Minibinder variants against a Stress responsive A/B Barrel Domain

The site on this Stress responsive A/B Barrel Domain from Bacteroidia posed a problem of mixed chemistry. Its mostly helical surface offered small nonpolar side chains, chiefly valines and proline, interspersed with lysines, glutamates and an arginine. A binder had to cover the nonpolar patches while accommodating charges of both signs beside them. All structures and binding outcomes here were computed, so they are presumably reasonable estimates, not measurements.

The target sequence: MIKHVVLFKFKKELEESARTKKLSELKQALDDLKNHIPELISIETGINANPQESYDLSLISEFKGWDELKAYVVHPEHQKVAVIIRKMLDERACVDYEV

The starting minibinder, 78 residues long: SEEEIENKILNILKKYLGNEGLRFLASKEDKDIKVYYFEDDKGKDSVVIYDKNEGEIVYVSFLDDNPEAKREILNAIR

Folding the sequences together gives this model.
């Protein structure tokens, strides 16, 4: 089993209410990926609630193995969401570990 | 052929990125987009996303603001 953990920090170009709305939309889009990607065992997204921290969104996902993680990465449904993220992304951190 | 397209895109990416270790890994598509996925010898990835409906390049890793690179890639797909 592989855990794929990603943290996103987004550009601060949007007014606060528009930013909150975009974060909520991204959370929904990411959470919905399990309905389209059979290799995705589980997915959980979280919007940062601690104003002292600078990262905005977390993604915690689970796969049977490395092949399944790669299948998820190239999947068109994932890439449709990923391109939106890339356009607004400032920084990304990722940890992949076996469980 | 798909293999010819993949190799043309790969060579364009190598030229613009200066990454001779880049290799084609996989492609996948649905009714709307085609995804070409590449990885280098250090595990860094590059992706090209083609919009099948609009006939345009939606995204190119590290080159998304480079219209010449996008034009060359689009010509390779067409």
């Amino acid at each position: 089993m592989i855990k794929h953990v990603v943290l996103f920090k987004f550009k601060k170009e949007l007014e606060e209410s528009a930013r909150t709305k975009k974060l909520s939309e991204l959370k929904q889009a990411l959470d919905d990926l399990k309905n389209h990607i059979p290799e995705l065992i589980s997915i959980e997204t979280g919007i940062n609630a601690n104003p002292q921290e600078s990262y905005d969104l977390s993604l915690i996902s689970e796969f049977k193995g490395w092949d399944e993680l790669k299948a998820y990465v190239v999947h068109p449904e994932h890439q449709k969401v990923a391109v939106i993220i890339r356009k607004m992304l400032d920084e990304r951190a990722c940890v992949d570990y076996e469980v | 052929s798909e293999e010819e397209i993949e190799n043309k895109i790969l060579n364009i990416l190598k030229k613009y990125l200066g990454n001779e270790g880049l290799r084609f890994l996989a492609s996948k598509e649905d009714k709307d987009i085609k995804v070409y996925y590449f990885e280098d010898d250090k595990g860094k990835d590059s992706v090209v996303i083609y919009d099948k409906n609009e006939g345009e390049i939606v995204y190119v890793s590290f080159l998304d603001d480079n219209p010449e690179a996008k034009r060359e890639i689009l010509n390779a797909i067409r």

The binder met the target with a sheet of four strands and a loop. From the first strand, K28 lay against target V74 and P76. In the loop that followed, D30 and D32 formed salt bridges with target K80. Along the second strand, I33 touched target P76 and K80, V35 met target Q79, Y37 covered target V73 and V74, and E39 paired with target K70. Binder I49 on the third strand also reached Q79, and Y59 on the fourth rested on target V83 and R86. Each mutant was compared with its parent, the best design up to that point, and all edits were in the binder.

The V58L mutant was predicted to bind better than the starting design. Valine at this fourth-strand position had only grazed target V83, whereas leucine, longer by a carbon, settled against it. Binder I49 also gained contact with V83, and D32 fitted more closely against target K80. The extra reach probably improved the cover over a nonpolar patch, and this mutant became the parent.

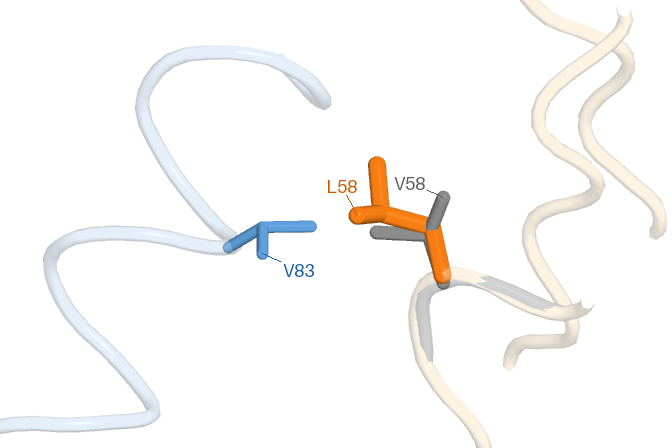
V58L beside target V83, with the old side chain in gray, the new one in orange and the target in blue. Dashes in these pictures mark polar contacts in a single prediction; the discussion ignores those that don't recur across predictions.

With E29D, predicted binding was far worse. This first-strand residue made only glancing contact with target P76 as either glutamate or aspartate, so the contacts did not explain the loss. Aspartate is generally less suited to strands, which may have mattered.

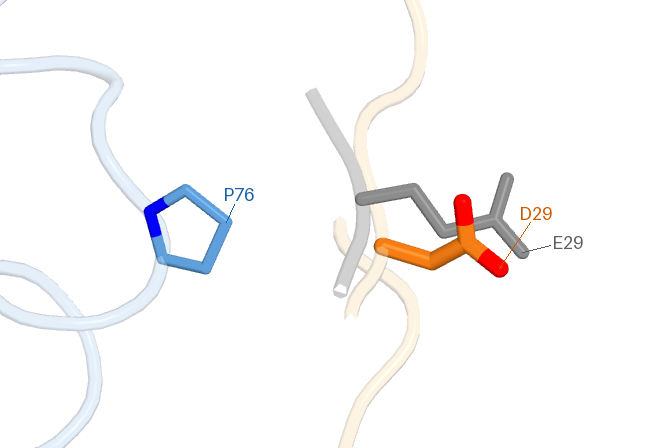
E29D near target P76.

D30Y was predicted to bind far worse. The parent's aspartate sat against target P76 and formed a salt bridge with K80, despite the like charge of target E77 nearby. Tyrosine removed that repulsion, but also gave up the charge that paired with K80 and put a large ring in the loop. The mutant could not be placed reliably on the target, so its contacts were unknown.

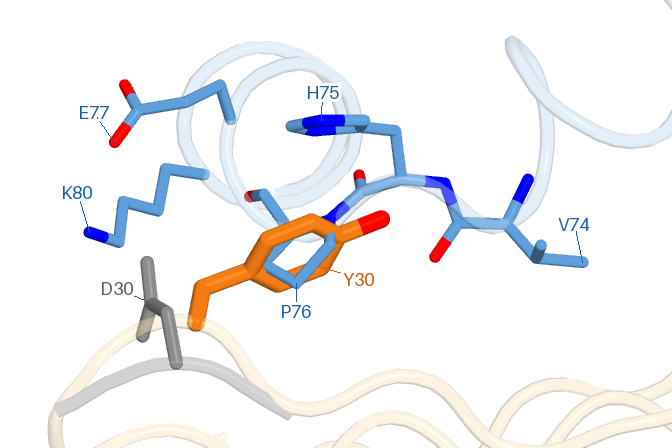
D30Y laid onto the parent's pose, with target P76, E77 and K80.

I49D also came out far worse in predicted binding. Isoleucine on the third strand had rested against target Q79 and V83, and no dependable bound arrangement emerged with aspartate. A carboxylate there would presumably have had to shed water next to a valine that offered nothing in return.

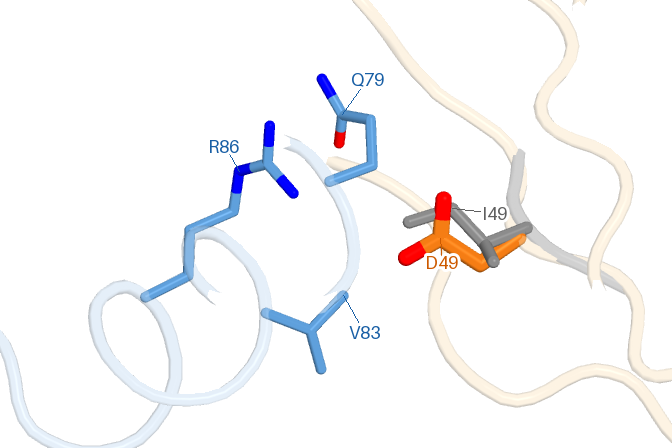
I49D superimposed on the parent's pose, with target Q79, V83 and R86.

For K28L, the prediction was much worse binding. Lysine had lain along target V74 and P76, and although leucine might seem a natural partner for both, the mutant's position on the target was uncertain. The site may have needed lysine's length and flexibility, its positive tip, or both.

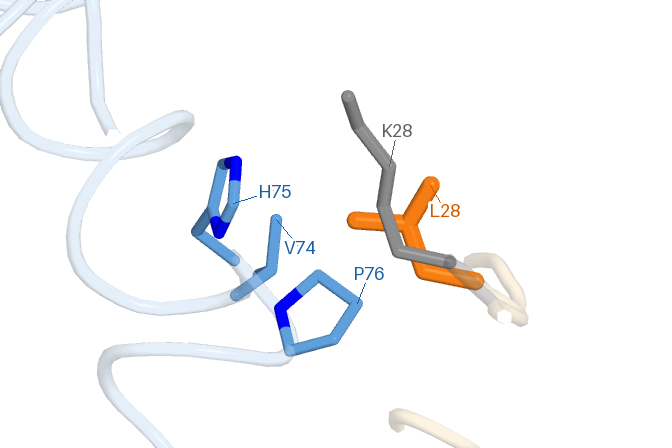
K28L with target V74, H75 and P76.

K28V was likewise predicted to bind far worse, and gave no trustworthy complex. Valine usually suits a strand, but it is short and uncharged, and probably could not stretch across target V74 and P76 as lysine had.

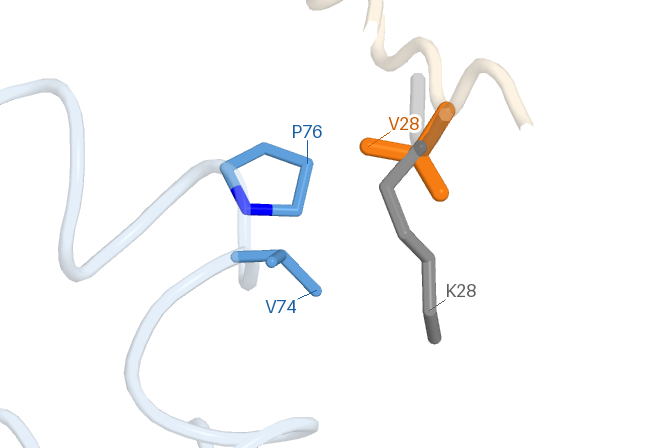
K28V with target V74 and P76.

The double mutant D30Y/Y59A was predicted to bind far worse. It removed both the aspartate that paired with target K80 and the fourth-strand ring that covered target V83 and R86, and its binding geometry was unresolved. Because D30Y alone had already caused a large drop, the cost of Y59A could not be judged.

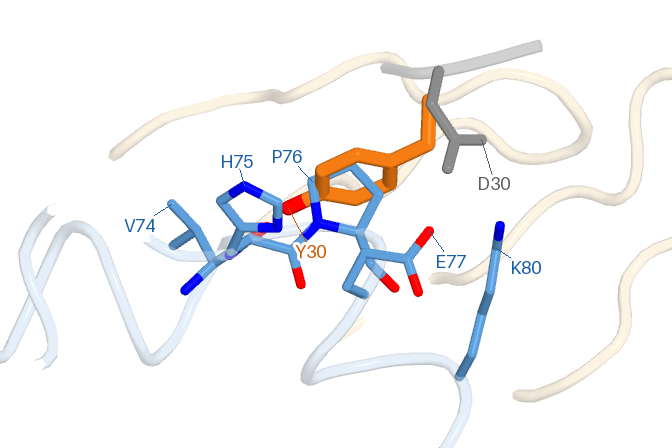
D30Y from the double mutant, laid onto the parent's pose near target P76, E77 and K80.

D32Q left predicted binding about the same. Glutamine stayed against target K80 and replaced the salt bridge with a hydrogen bond. A neutral polar partner therefore seemed sufficient at this loop position, at least while binder D30 still supplied a negative charge. The parent kept D32.

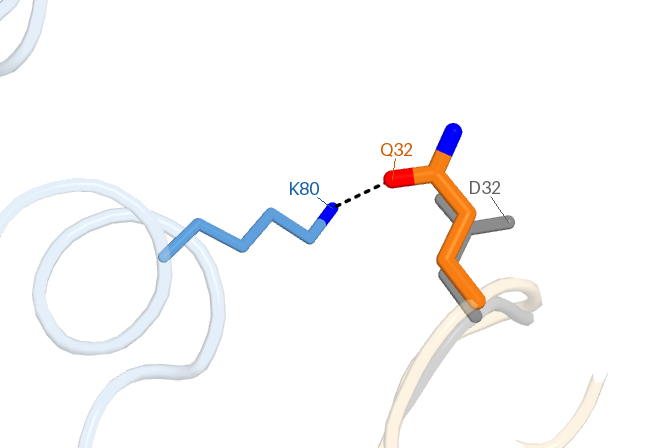
D32Q beside target K80.

Much worse binding was predicted for I33F. The second-strand isoleucine had fitted against target P76 and K80, and the phenylalanine mutant found no convincing placement. Since both side chains are hydrophobic, shape was the likelier problem, with a rigid ring perhaps too large for the space.

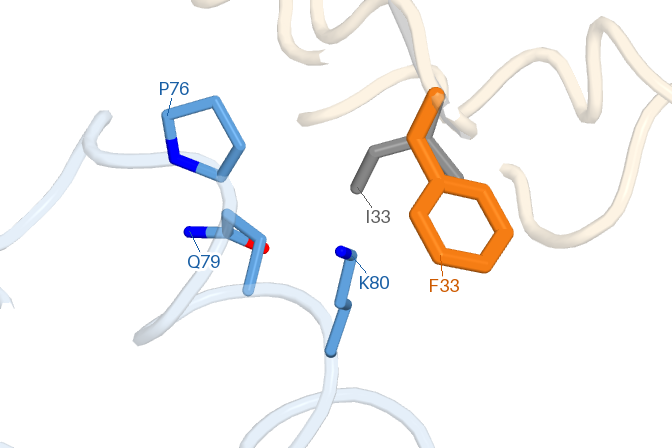
I33F overlaid on the parent's pose, with target P76, Q79 and K80.

E29R/I33N was predicted to bind far worse as well. The edits reversed a charge at the fringe of target P76 and put a polar amide where isoleucine had covered P76 and K80. Losing that nonpolar cover was a plausible cause, but there was no reliable complex to inspect, and neither edit was tried alone.

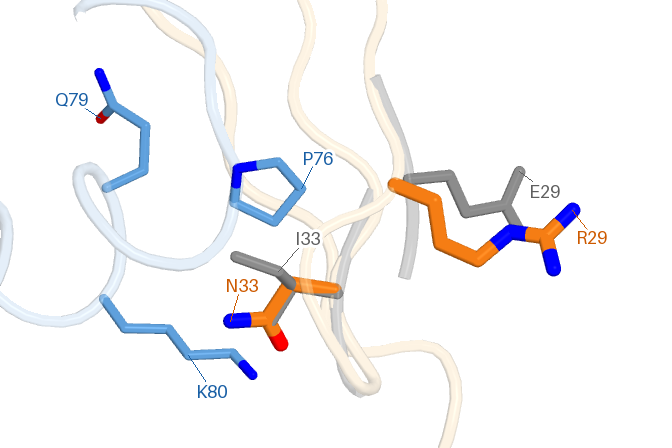
E29R/I33N laid onto the parent's pose, with target P76, Q79 and K80.

Y37F/L58V was predicted to bind worse. Without the hydroxyl, the ring at 37 touched target V74 and Q79 instead of V73 and V74. The restored valine at 58 gave up the close fit with target V83 and made a backbone hydrogen bond to target K87. Elsewhere, binder D64 gained a salt bridge with K87, while I49 lost target Q79. Undoing the favorable V58L may have accounted for the decline, leaving the effect of phenylalanine unclear.

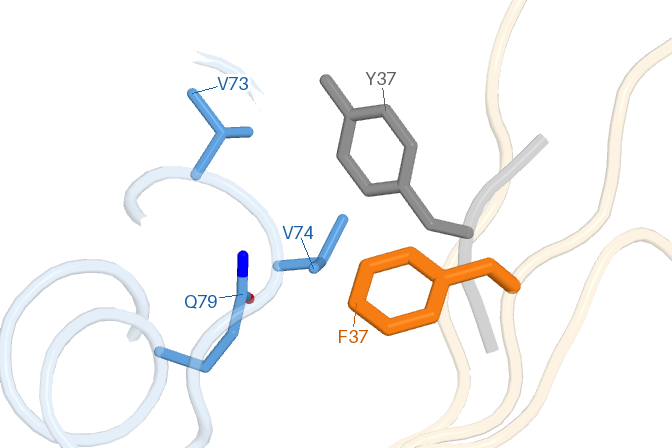
Y37F from the double mutant, with target V73, V74 and Q79.

D30N made predicted binding far worse. Asparagine kept the contact with target P76 and formed a hydrogen bond to E77 in place of the repulsion, but the salt bridge with target K80 disappeared. With size nearly unchanged, this was the clearest suggestion that the negative charge at 30 was worth more than relief from E77.

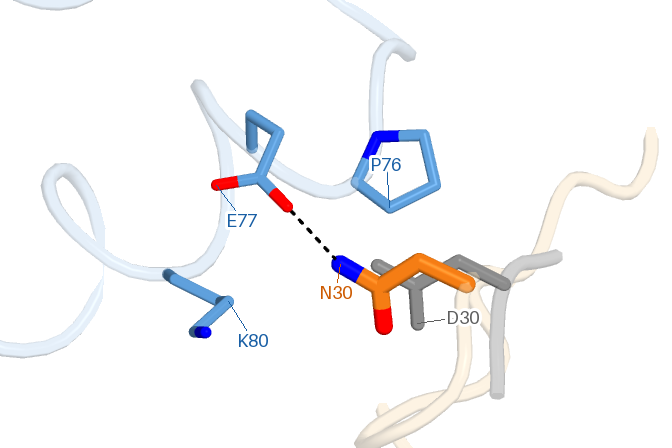
D30N among target P76, E77 and K80.

The K28F mutant was predicted to bind far worse, with no well-defined position on the target. An aromatic ring thus did not stand in for lysine against target V74 and P76, just as the branched side chains had not. Hydrophobic surface alone appeared insufficient here.

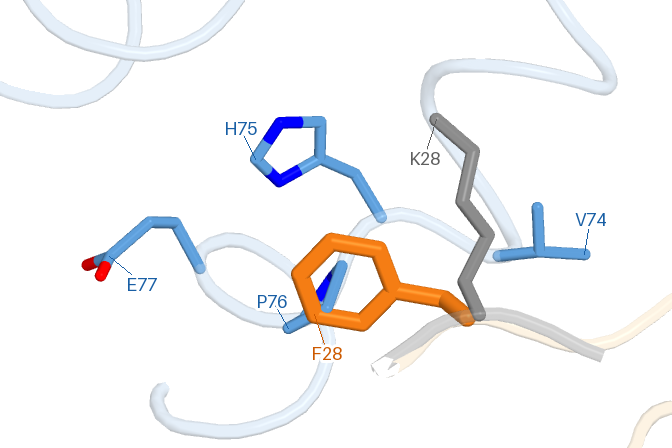
K28F superimposed on the parent's pose, with target V74, H75, P76 and E77.

For E29G/D30L, binding was again predicted to be far worse, and the new contacts could not be established. Leucine could not replace the salt bridge to target K80, in keeping with the other edits at 30. Glycine at 29 may also have loosened the first strand, though its share was not isolated.

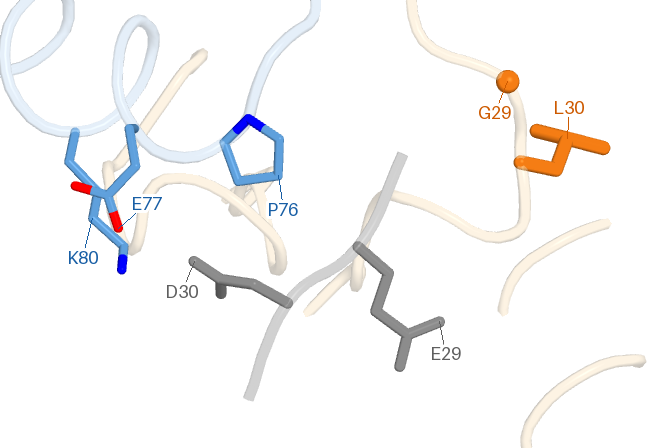
E29G/D30L overlaid on the parent's pose, with target P76, E77 and K80.

N19D was predicted to bind about as well as the parent. Neither residue at this loop position made any lasting contact with the target, so the added charge probably had little to act on. The edit was not kept.

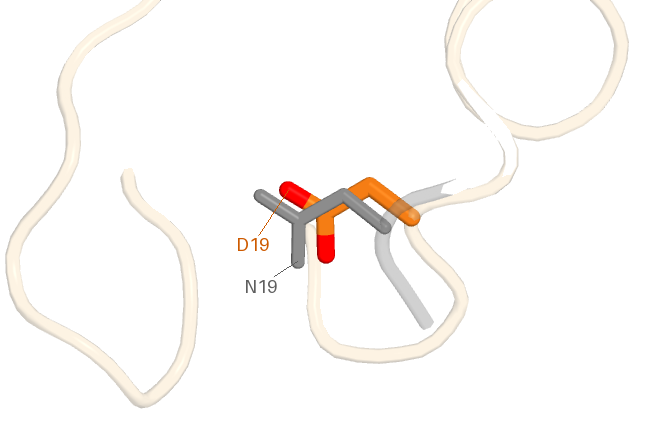
N19D, with no target residue close enough to be drawn.

Y37I was predicted to bind worse. Isoleucine retained the contact with target V74 but lost V73, and binder I49 came away from target V83. A branched side chain may have seated the sheet less well, still taking up room without providing the coverage of the ring.

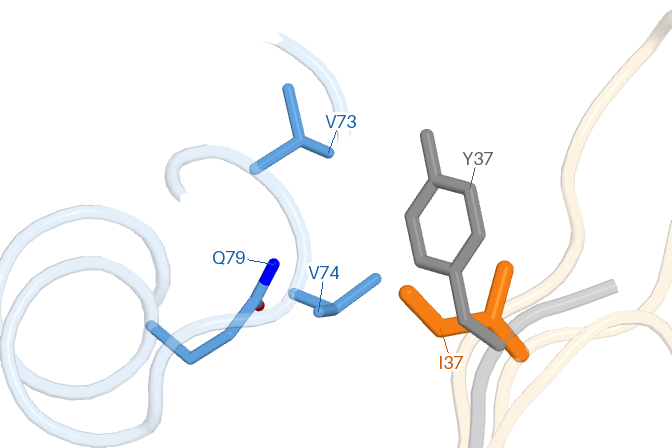
Y37I with target V73, V74 and Q79.

With Y37G, the binder was predicted to bind better. Glycine hardly reached target V74, and binder I49 and Y59 both lost contact with target V83. In exchange, binder K28 gained target H75 and V35 gained V74. Removing the side chain altogether may have let the neighboring residues settle onto this part of the target, which isoleucine or a ring would have hindered. The new parent carried Y37G/V58L.

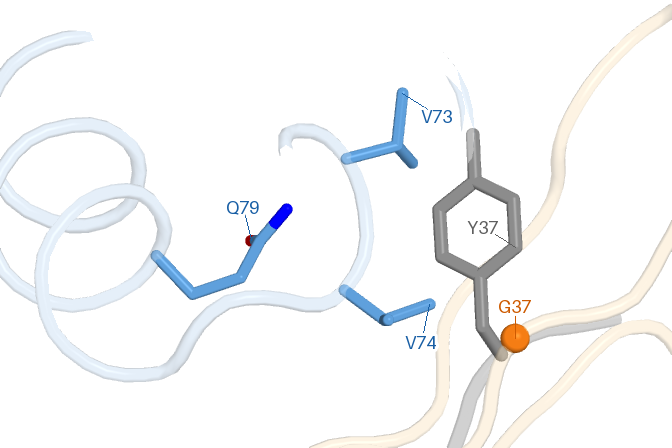
Y37G with target V73, V74 and Q79.

Better binding was predicted for D45L. The third-strand aspartate had been lying against target V73, a poor match for a charged group. Leucine kept that contact and extended to target K70, probably suiting both the valine and the hydrocarbon stem of the lysine. Binder E39 drew closer against K70 and V35 gained target P76, although K28 lost target V74. D45L was carried forward.

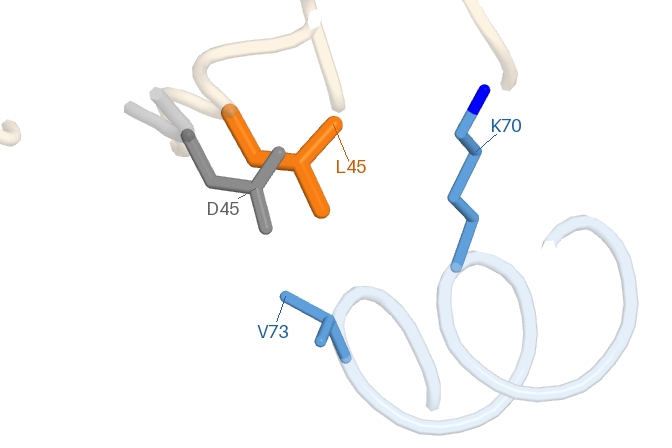
D45L beside target K70 and V73.

A26M/K28R was predicted to bind better, and both edits were kept. On the first strand, alanine had made no consistent contact, whereas methionine reached target A71 and V74. Arginine preserved lysine's contacts with target H75 and P76, recovered V74, formed a salt bridge with target E39 and donated a hydrogen bond to the backbone of target A71. Its long stem and positive tip fitted the explanation suggested by the nonpolar edits at 28, but the gain could not be divided between methionine and arginine.

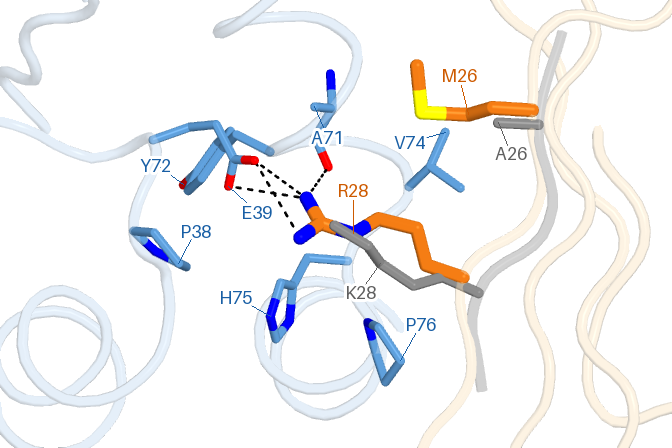
A26M/K28R with target E39, A71, V74, H75 and P76.

The best design overall was A26M/K28R/Y37G/D45L/V58L. It was predicted to bind far better than the start, with a confidently modelled interface.

Its sequence: SEEEIENKILNILKKYLGNEGLRFLMSREDKDIKVYGFEDDKGKLSVVIYDKNEGEILYVSFLDDNPEAKREILNAIR

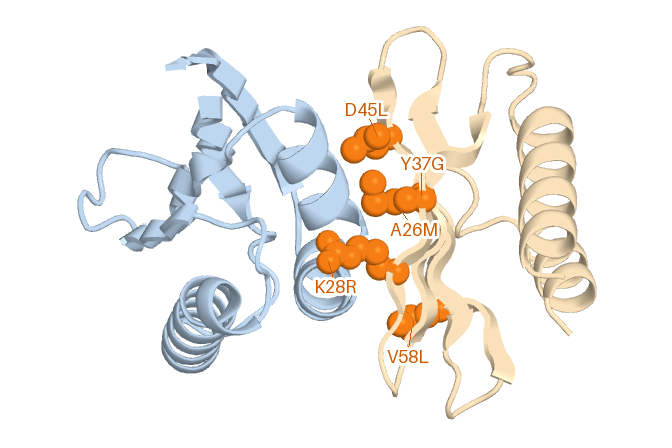
The whole final complex, with the target in pale blue, the binder in pale orange and the side chains that differ from the start as orange spheres.

Taken together, the predictions favored nonpolar side chains with enough reach to cover the target's small hydrophobic residues: leucine at binder position 58 for target V83, leucine at 45 for target K70 and V73, and possibly methionine at 26 for target A71 and V74. Isoleucine suited position 33, against target P76 and K80, while binder V35, V47 and I49 gathered around target Q79. At 37, glycine was preferred to the larger residues tried. The favored charges were a long, positive side chain at 28, which as arginine reached target E39, and aspartate at 30 for target K80, with either aspartate or glutamine at 32. Binder L25 and E39 against target K70, and Y59 against target R86, completed the interface, though none was tested alone.

The predictions argued against nonpolar residues at 28, removing the negative charge at 30, an aromatic ring at 33, and aspartate facing the target's valines from 45 or 49. They also favored leaving glutamate at 29, where even a conservative edit was costly despite very little contact with the target.